# A nanobody against L-rhamnose mutarotase

The target is L-rhamnose mutarotase from the Terrabacteria group, possibly one domain of it: MTRVCFQLRIDPDRLDEYRHRHAAVWPEMLRELEASGRRNYSLFLRPDGLLIGYYETDSATASDAHLAQSRVAAIWEEYMADLFVGRSGRADQAAITLEEVFHLEDQLAELDQHHPHAGTTPPLDDSDPNEGER

The starting nanobody, numbered sequentially along its chain: QVQLQESGGGLVQAGGSLRLSCAASGSFDGLLYAGWYRQAPGKQRELVAAIYGGGTISYANSVKGRFTISRDNAANTVYLQMNSLKPEDTAVYYCNVYLPVTEASLDEYWGQGTQVTVSS

Here is the predicted structure of the unmutated complex.
């Protein structure tokens, strides 16, 4: 399982339109995202137009290949294109992938392996699937 | 509901030209996509040319430089200009259109097809 985080730039004068188009994304597009293997997919929008996307997948390469060949995804990307700064190419191809620098559960697991004696407590129970956020 | 009617097909000699038209019974307001597909006997339907709502155009490699897709929004019509036709272009040509609906679902429409036959 791979965590993917990326950024894009939305025209700051078009943020309300961006929110409107995402309020009820086409069911056909939702199904394509699911079929591509993306899970826990969220988009976060900063007031100055910075867009942060996060999702989880078993293979980013397979997910990208599925969407690159999807007619529905191509139509969606063209539909959205007028809202992005730069306006060249598909937005999913202009995204900048961000480096993961911290994951809490990875470091907690490392502590349990290297400090089994320090406190001798059961590992923290992570019953919440909200990963990647503190 | 929108209905699509293709026209302009027929028999033409190799090297000739045809212009296909796909006329809609309703408005292309908010047109997201229009595409021409073709299907030869015993083969799967394949994309020939597409034009997106924002004006981006794509072509199959086999037709680049010979075919041109265009649209006339006032006439609610999409065209495929086919030049330098070859026998391998022989197929039934279909028009495909996507329009948005309120509440975020795509309306997909297909025409019934028009036959193009290119003789050698």
């Amino acid at each position: 399982m791979t965590r993917v985080c990326f950024q894009l730039r939305i025209d700051p004068d078009r943020l309300d339109e961006y929110r409107h188009r995402h309020a009820a994304v086409w069911p056909e597009m939702l199904r394509e995202l699911e079929a591509s293997g993306r899970r826990n997919y969220s988009l976060f929008l900063r007031p100055d137009g910075l867009l942060i996307g996060y999702y989880e997948t078993d293979s980013a390469t397979a997910s990208d290949a599925h969407l690159a060949q999807s007619r529905v995804a191509a139509i969606w990307e063209e539909y959205m294109a007028d809202l992005f700064v730069g306006r060249s190419g598909r937005a999913d191809q202009a995204a900048i992938t961000l480096e993961e620098v911290f994951h809490l559960e990875d470091q907690l697991a490392e502590l349990d392996q290297h400090h089994p004696h320090a406190g001798t407590t059961p590992p923290l129970d992570d019953s919440d699937p909200n990963e990647g956020e503190r | 509901q929108v209905q699509l009617q293709e026209s302009g097909g027929g028999l033409v000699q190799a090297g000739g030209s045809l212009r296909l038209s796909c006329a809609a019974s309703g408005s292309f307001d908010g047109l997201l996509y229009a595409g021409w597909y073709r299907q030869a006997p015993g083969k799967q339907r394949e994309l020939v040319a597409a034009i997106y709502g924002g004006g981006t155009i794509s072509y199959a490699n086999s037709v680049k430089g010979r075919f041109t897709i265009s649209r006339d929004n006032a006439a609610n019509t999409v065209y495929l200009q086919m030049n330098s036709l070859k026998p391998e272009d022989t197929a039934v040509y279909y028009c495909n259109v996507y329009l948005p609906v309120t509440e975020a679902s795509l309306d997909e429409y297909w025409g019934q097809g028009t036959q193009v036959t290119v003789s050698s």

Nothing here has been assayed; all structures and effects on binding are a model's predictions.

## Side chains facing the target's Trp26 and Ile75

The first mutant changes the binder's Leu32, in CDR1, to Met, which leaves predicted affinity about the same. Leucine rests against the target's Trp26 and Tyr79. Methionine keeps both contacts and adds the target's Ile75, while the binder's Tyr98 reaches the target's Val72. A flexible hydrocarbon-like chain of similar size seems to serve equally well. The starting design remains the baseline.

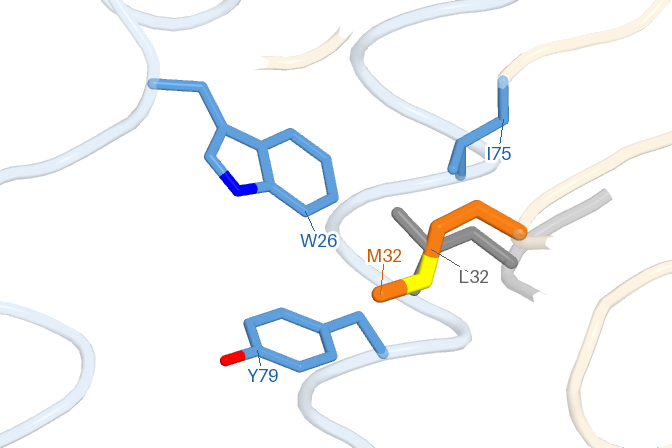
Leu32 to Met beside the target's Trp26, Ile75 and Tyr79, with the old side chain gray, the new one orange and target residues blue. Each close-up shows one of several predicted models, with close polar atoms joined by dashes; the text counts only contacts that most of the models share.

The Leu32 to Val mutant is predicted to bind far worse. No reliable pose emerges, but the shorter, β-branched valine may be unable to reach the target's two aromatic rings.

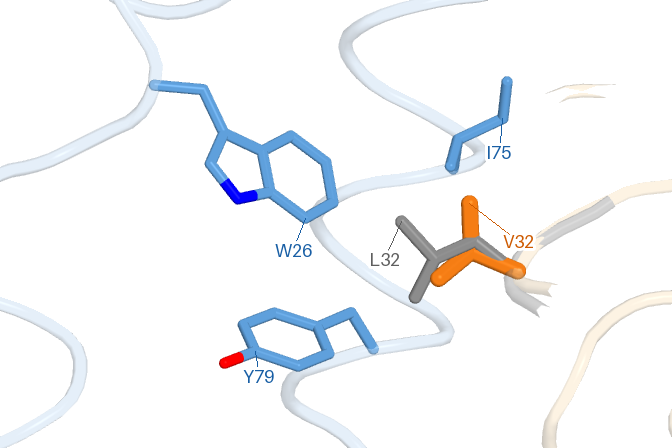
Leu32 to Val, with the target's Trp26, Ile75 and Tyr79.

After Tyr52 to Phe in CDR2, the binder likely binds much as before. Either ring lies against the target's helical residues Ala74, Ile75 and Glu78, so the hydroxyl appears dispensable in this baseline. Tyrosine stays.

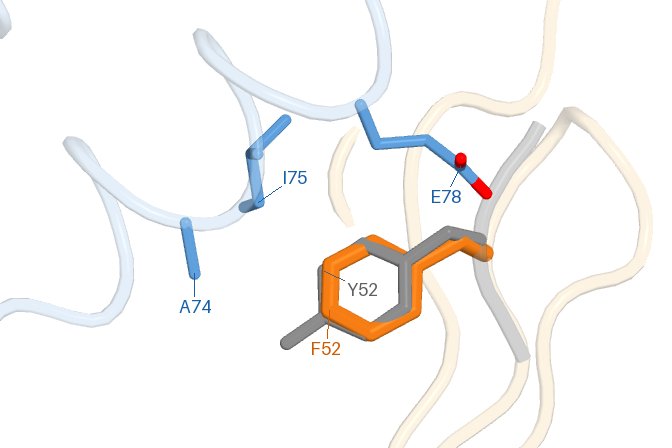
Tyr52 to Phe, with the target's Ala74, Ile75 and Glu78.

For Leu106 to Lys in CDR3, the prediction is a large loss of affinity. Leucine contacts the target's Trp26, Glu28 and Val72, and its backbone hydrogen-bonds to Glu28. Lysine might seem a natural partner for that glutamate, yet the mutant cannot be placed with confidence. The site probably needs a nonpolar side chain.

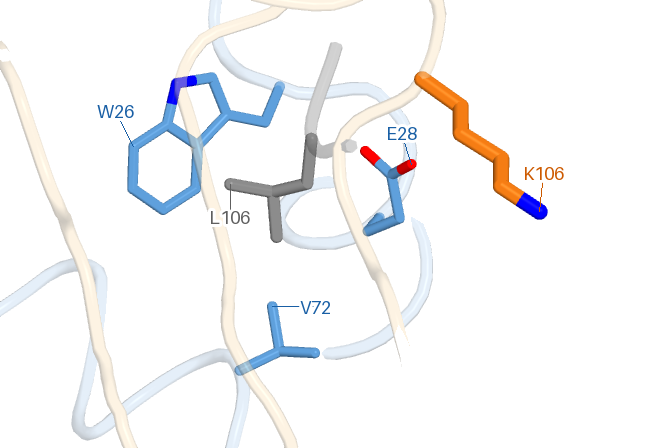
Leu106 to Lys, laid onto the baseline's pose, with the target's Trp26, Glu28 and Val72.

With Leu32 to Trp, predicted binding deteriorates sharply. The model finds no convincing pose, and the indole may be too bulky for the space beside the target's Trp26 and Tyr79. Together with methionine and valine, this suggests a site selective for size and shape.

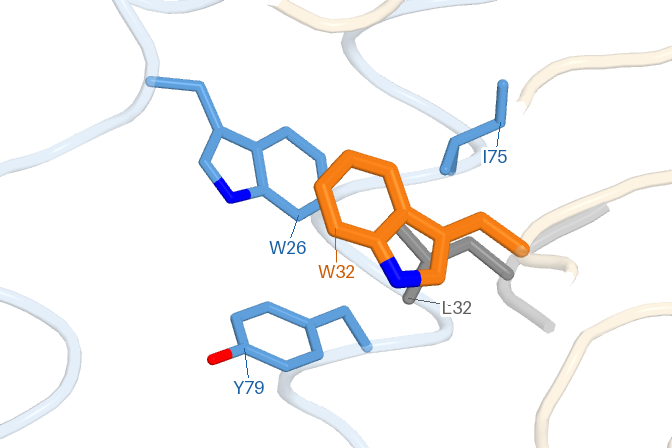
Leu32 to Trp, with the target's Trp26, Ile75 and Tyr79.

Incorporating Pro100 to Leu in CDR3 is expected to boost affinity greatly. Proline has no consistent contact with the target, whereas leucine settles against its Trp26, plausibly burying more of the aromatic surface. The target's Arg71 also changes partners: it loses hydrogen bonds to the binder's Asn96 and Tyr98 and a salt bridge to Glu108, and gains hydrogen bonds to the binder's Tyr33 and Tyr52. The packing and the rearrangement may both contribute. This mutant becomes the baseline.

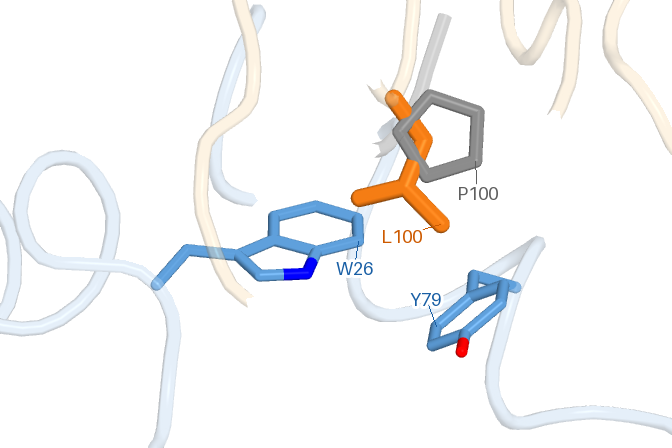
Pro100 to Leu, with the target's Trp26 and Tyr79.

## CDR1 and CDR2 along the target's helical face

Changing the binder's Tyr52 to His lowers predicted affinity steeply. Histidine still touches the target's Ala74 and Glu78, and even hydrogen-bonds to Glu78, but gives up the Ile75 contact and the hydrogen bond to Arg71. The smaller, more polar ring seems a poor cover for this surface.

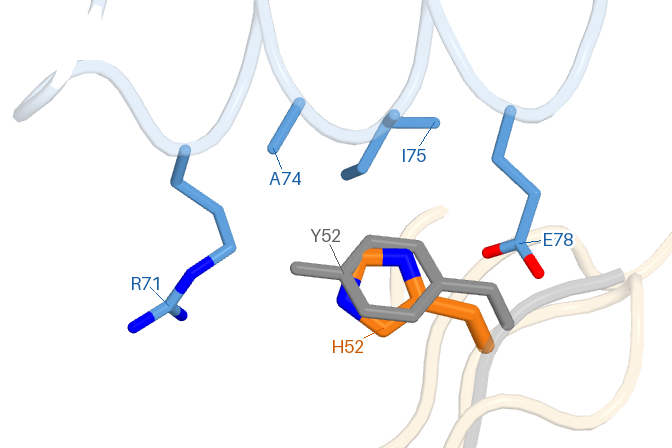
Tyr52 to His, with the target's Arg71, Ala74, Ile75 and Glu78.

On the new baseline, the Leu32 to Val mutant is predicted to bind worse. Leucine now spans the target's Trp26, Ile75 and Tyr79, while valine retains only Ile75, as expected if it is too short. The binder's Leu106 also loses Ile75, and the target's Arg71 leaves the binder's Tyr33 and Tyr52 for Asn96 and Glu108.

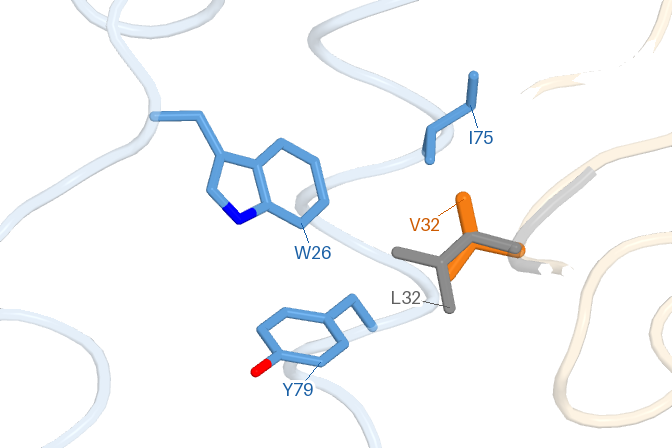
Leu32 to Val on the Leu100 baseline, with the target's Trp26, Ile75 and Tyr79.

After Tyr52 to Trp, the binder likely binds far more loosely. The indole keeps the target's Ala74 and Ile75 but loses the Glu78 contact and the Arg71 hydrogen bond. Since phenylalanine was tolerated earlier, ring shape may matter more than the hydroxyl, although that comparison comes from a different baseline.

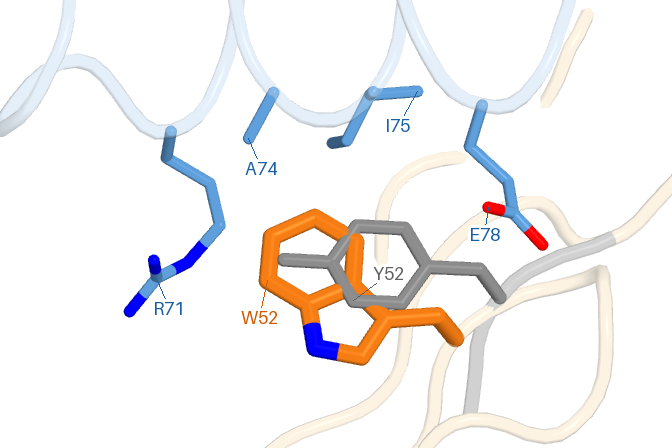
Tyr52 to Trp, with the target's Arg71, Ala74, Ile75 and Glu78.

For Gly55 to Leu in CDR2, the predicted outcome is a large loss of affinity. The glycine backbone hydrogen-bonds to the target's Glu78, and the mutant has no dependable pose. Leucine may crowd the site or disfavor a loop conformation that glycine adopts easily.

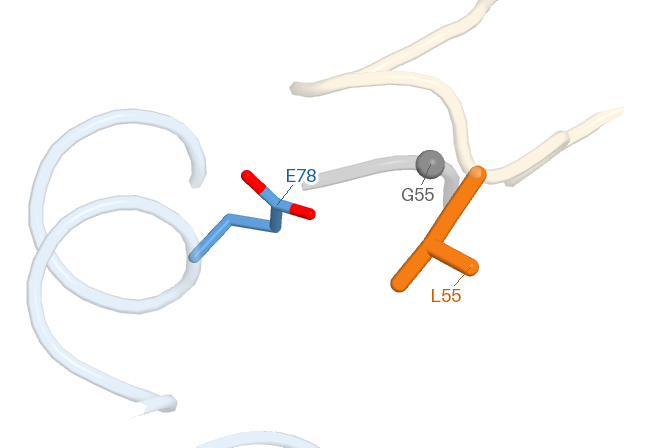
Gly55 to Leu, laid onto the baseline's pose, with the target's Glu78.

With Tyr33 to Glu in CDR1, modelled binding deteriorates severely. Tyrosine lies against the target's Arg71 and Ile75 and hydrogen-bonds to the arginine. Glutamate could in principle form a salt bridge there, but no credible pose results. A charge apparently cannot replace the ring's packing.

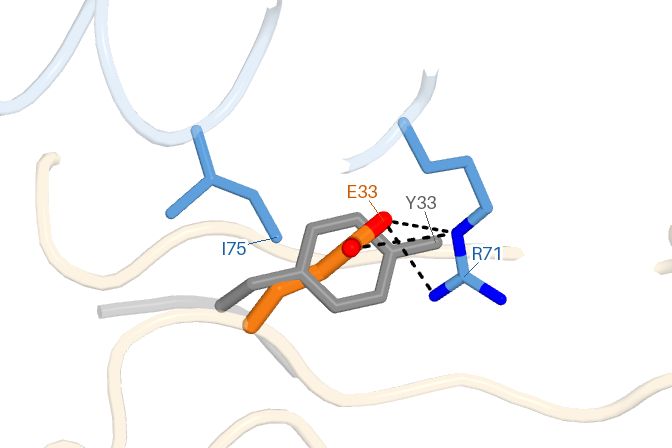
Tyr33 to Glu, with the target's Arg71 and Ile75.

## CDR3 and CDR2 near the target's Glu28 and Glu78

Incorporating Leu106 to Thr is expected to reduce affinity greatly. In this baseline, leucine bridges the target's Trp26 and Ile75. Threonine keeps Trp26 and a hydrogen bond to Glu28 but loses Ile75, and the target's Arg71 again trades the binder's Tyr33 and Tyr52 for Asn96 and Glu108. The binder's Tyr98 gains contact with the target's Val72, and its Asp107 no longer sits near the like-charged Glu28. Neither change seems to offset the lost nonpolar bulk.

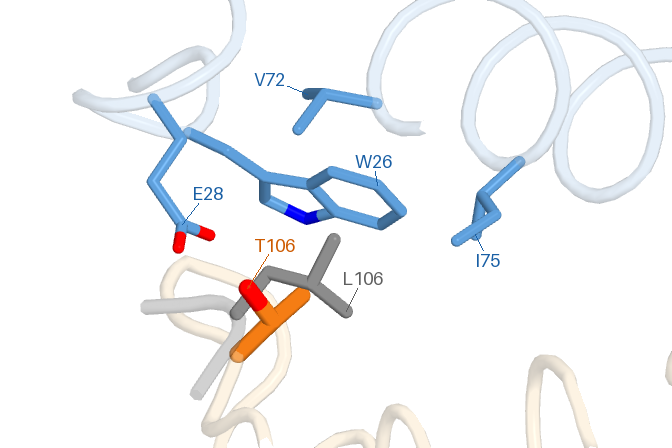
Leu106 to Thr, with the target's Trp26, Glu28, Val72 and Ile75.

Changing Tyr98 to Val in CDR3 lowers predicted affinity. Tyrosine contacts the target's Arg71 and Ile75, and valine only Ile75. Arg71 makes the same switch of partners, and the backbone of the binder's Gly54 loses its hydrogen bond to the target's Glu78. The broad ring may help hold the arginine in position.

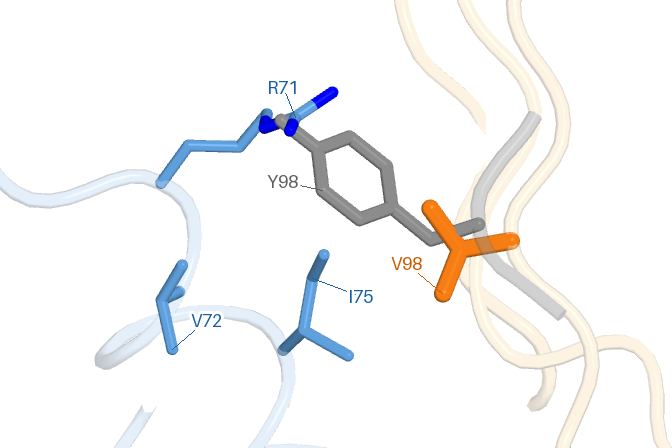
Tyr98 to Val, with the target's Arg71, Val72 and Ile75.

The Ile57 to Thr mutant, in CDR2, is predicted to bind about the same. Neither side chain makes a lasting contact with the target, which probably explains the indifference. Isoleucine stays.

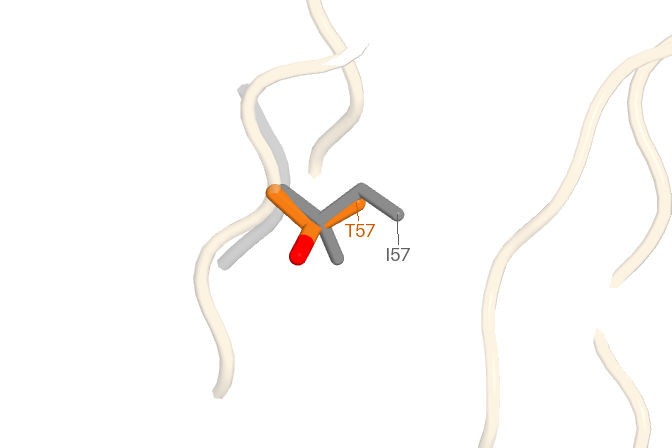
Ile57 to Thr, with no target residue close enough to be drawn.

After Gly54 to Ser in CDR2, the binder likely binds as before. Glycine hydrogen-bonds to the target's Glu78 through its backbone, and serine also hydrogen-bonds to it, apparently an even exchange. The baseline keeps glycine.

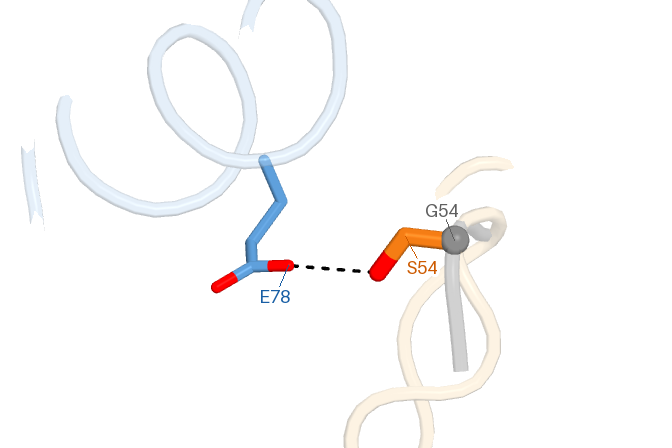
Gly54 to Ser, with the target's Glu78.

For Leu106 to Ser, the model predicts a large loss of affinity. No trustworthy pose is found, and serine is presumably too small and polar to bridge the target's Trp26 and Ile75. Like lysine and threonine, it lacks leucine's branched hydrocarbon end.

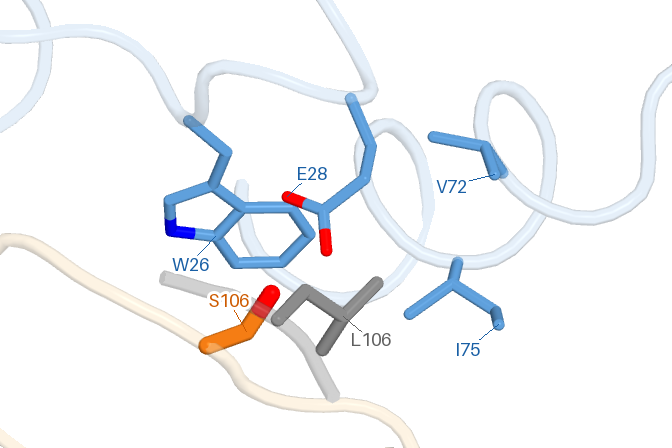
Leu106 to Ser, with the target's Trp26, Glu28, Val72 and Ile75.

With Ala104 to Pro in CDR3, predicted binding improves. Both residues only graze the target's Ala24, Trp26 and Pro27, so the contacts do not explain the gain. Proline may stiffen the loop in a suitable shape. This mutant becomes the baseline.

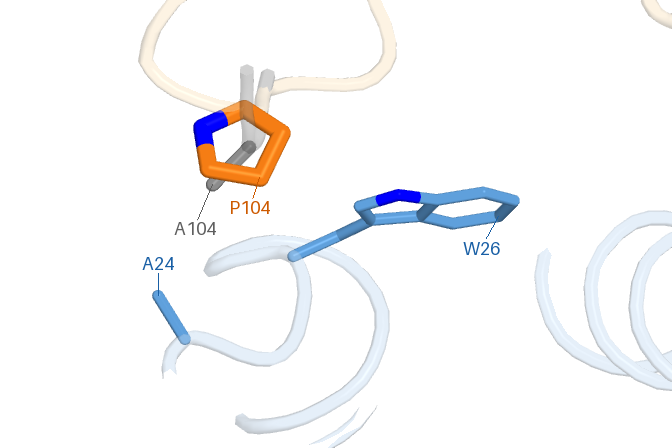
Ala104 to Pro, with the target's Ala24 and Trp26.

## The interface as a whole

The best design carries Pro100 to Leu and Ala104 to Pro. It is predicted to bind far better than the starting nanobody, with moderate confidence in the modelled interface.

Its sequence is: QVQLQESGGGLVQAGGSLRLSCAASGSFDGLLYAGWYRQAPGKQRELVAAIYGGGTISYANSVKGRFTISRDNAANTVYLQMNSLKPEDTAVYYCNVYLLVTEPSLDEYWGQGTQVTVSS

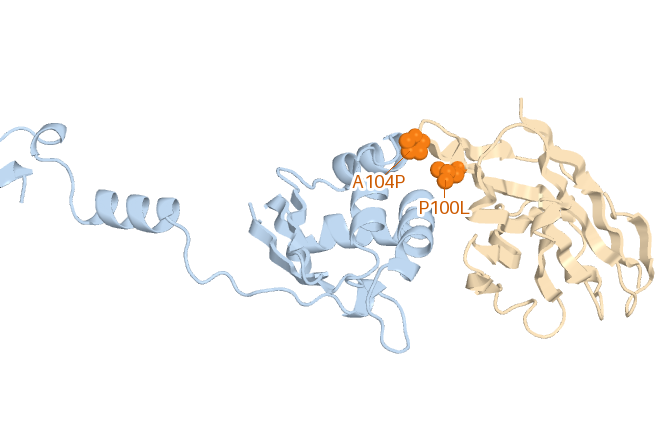
The final complex, with the target pale blue, the binder pale orange and the side chains that differ from the start as orange spheres.

The predictions favor medium-sized nonpolar side chains over the target's Trp26, Ile75 and Tyr79, supplied by the binder's Leu32, Leu100 and Leu106. Methionine is tolerated at position 32 in the starting design, while valine and tryptophan are disfavored there, as are charged or small polar residues at 106.

Around the target's Arg71 and Ile75, the predictions favor tyrosines at binder positions 33, 52 and 98, the first two hydrogen-bonding to the arginine. Phenylalanine at 52 also serves in the starting design. The target's Glu78 takes hydrogen bonds from the binder's Gly54, Gly55 and Thr56, with serine acceptable at 54 and leucine disfavored at 55. Its Glu28 takes them from the binder's Ser105 and the Leu106 backbone, and proline is preferred to alanine nearby at 104.

Above all, the predictions argue against giving up well-fitted packing for a possible charge pair or hydrogen bond, as with Glu33, His52 or Lys106 in the binder.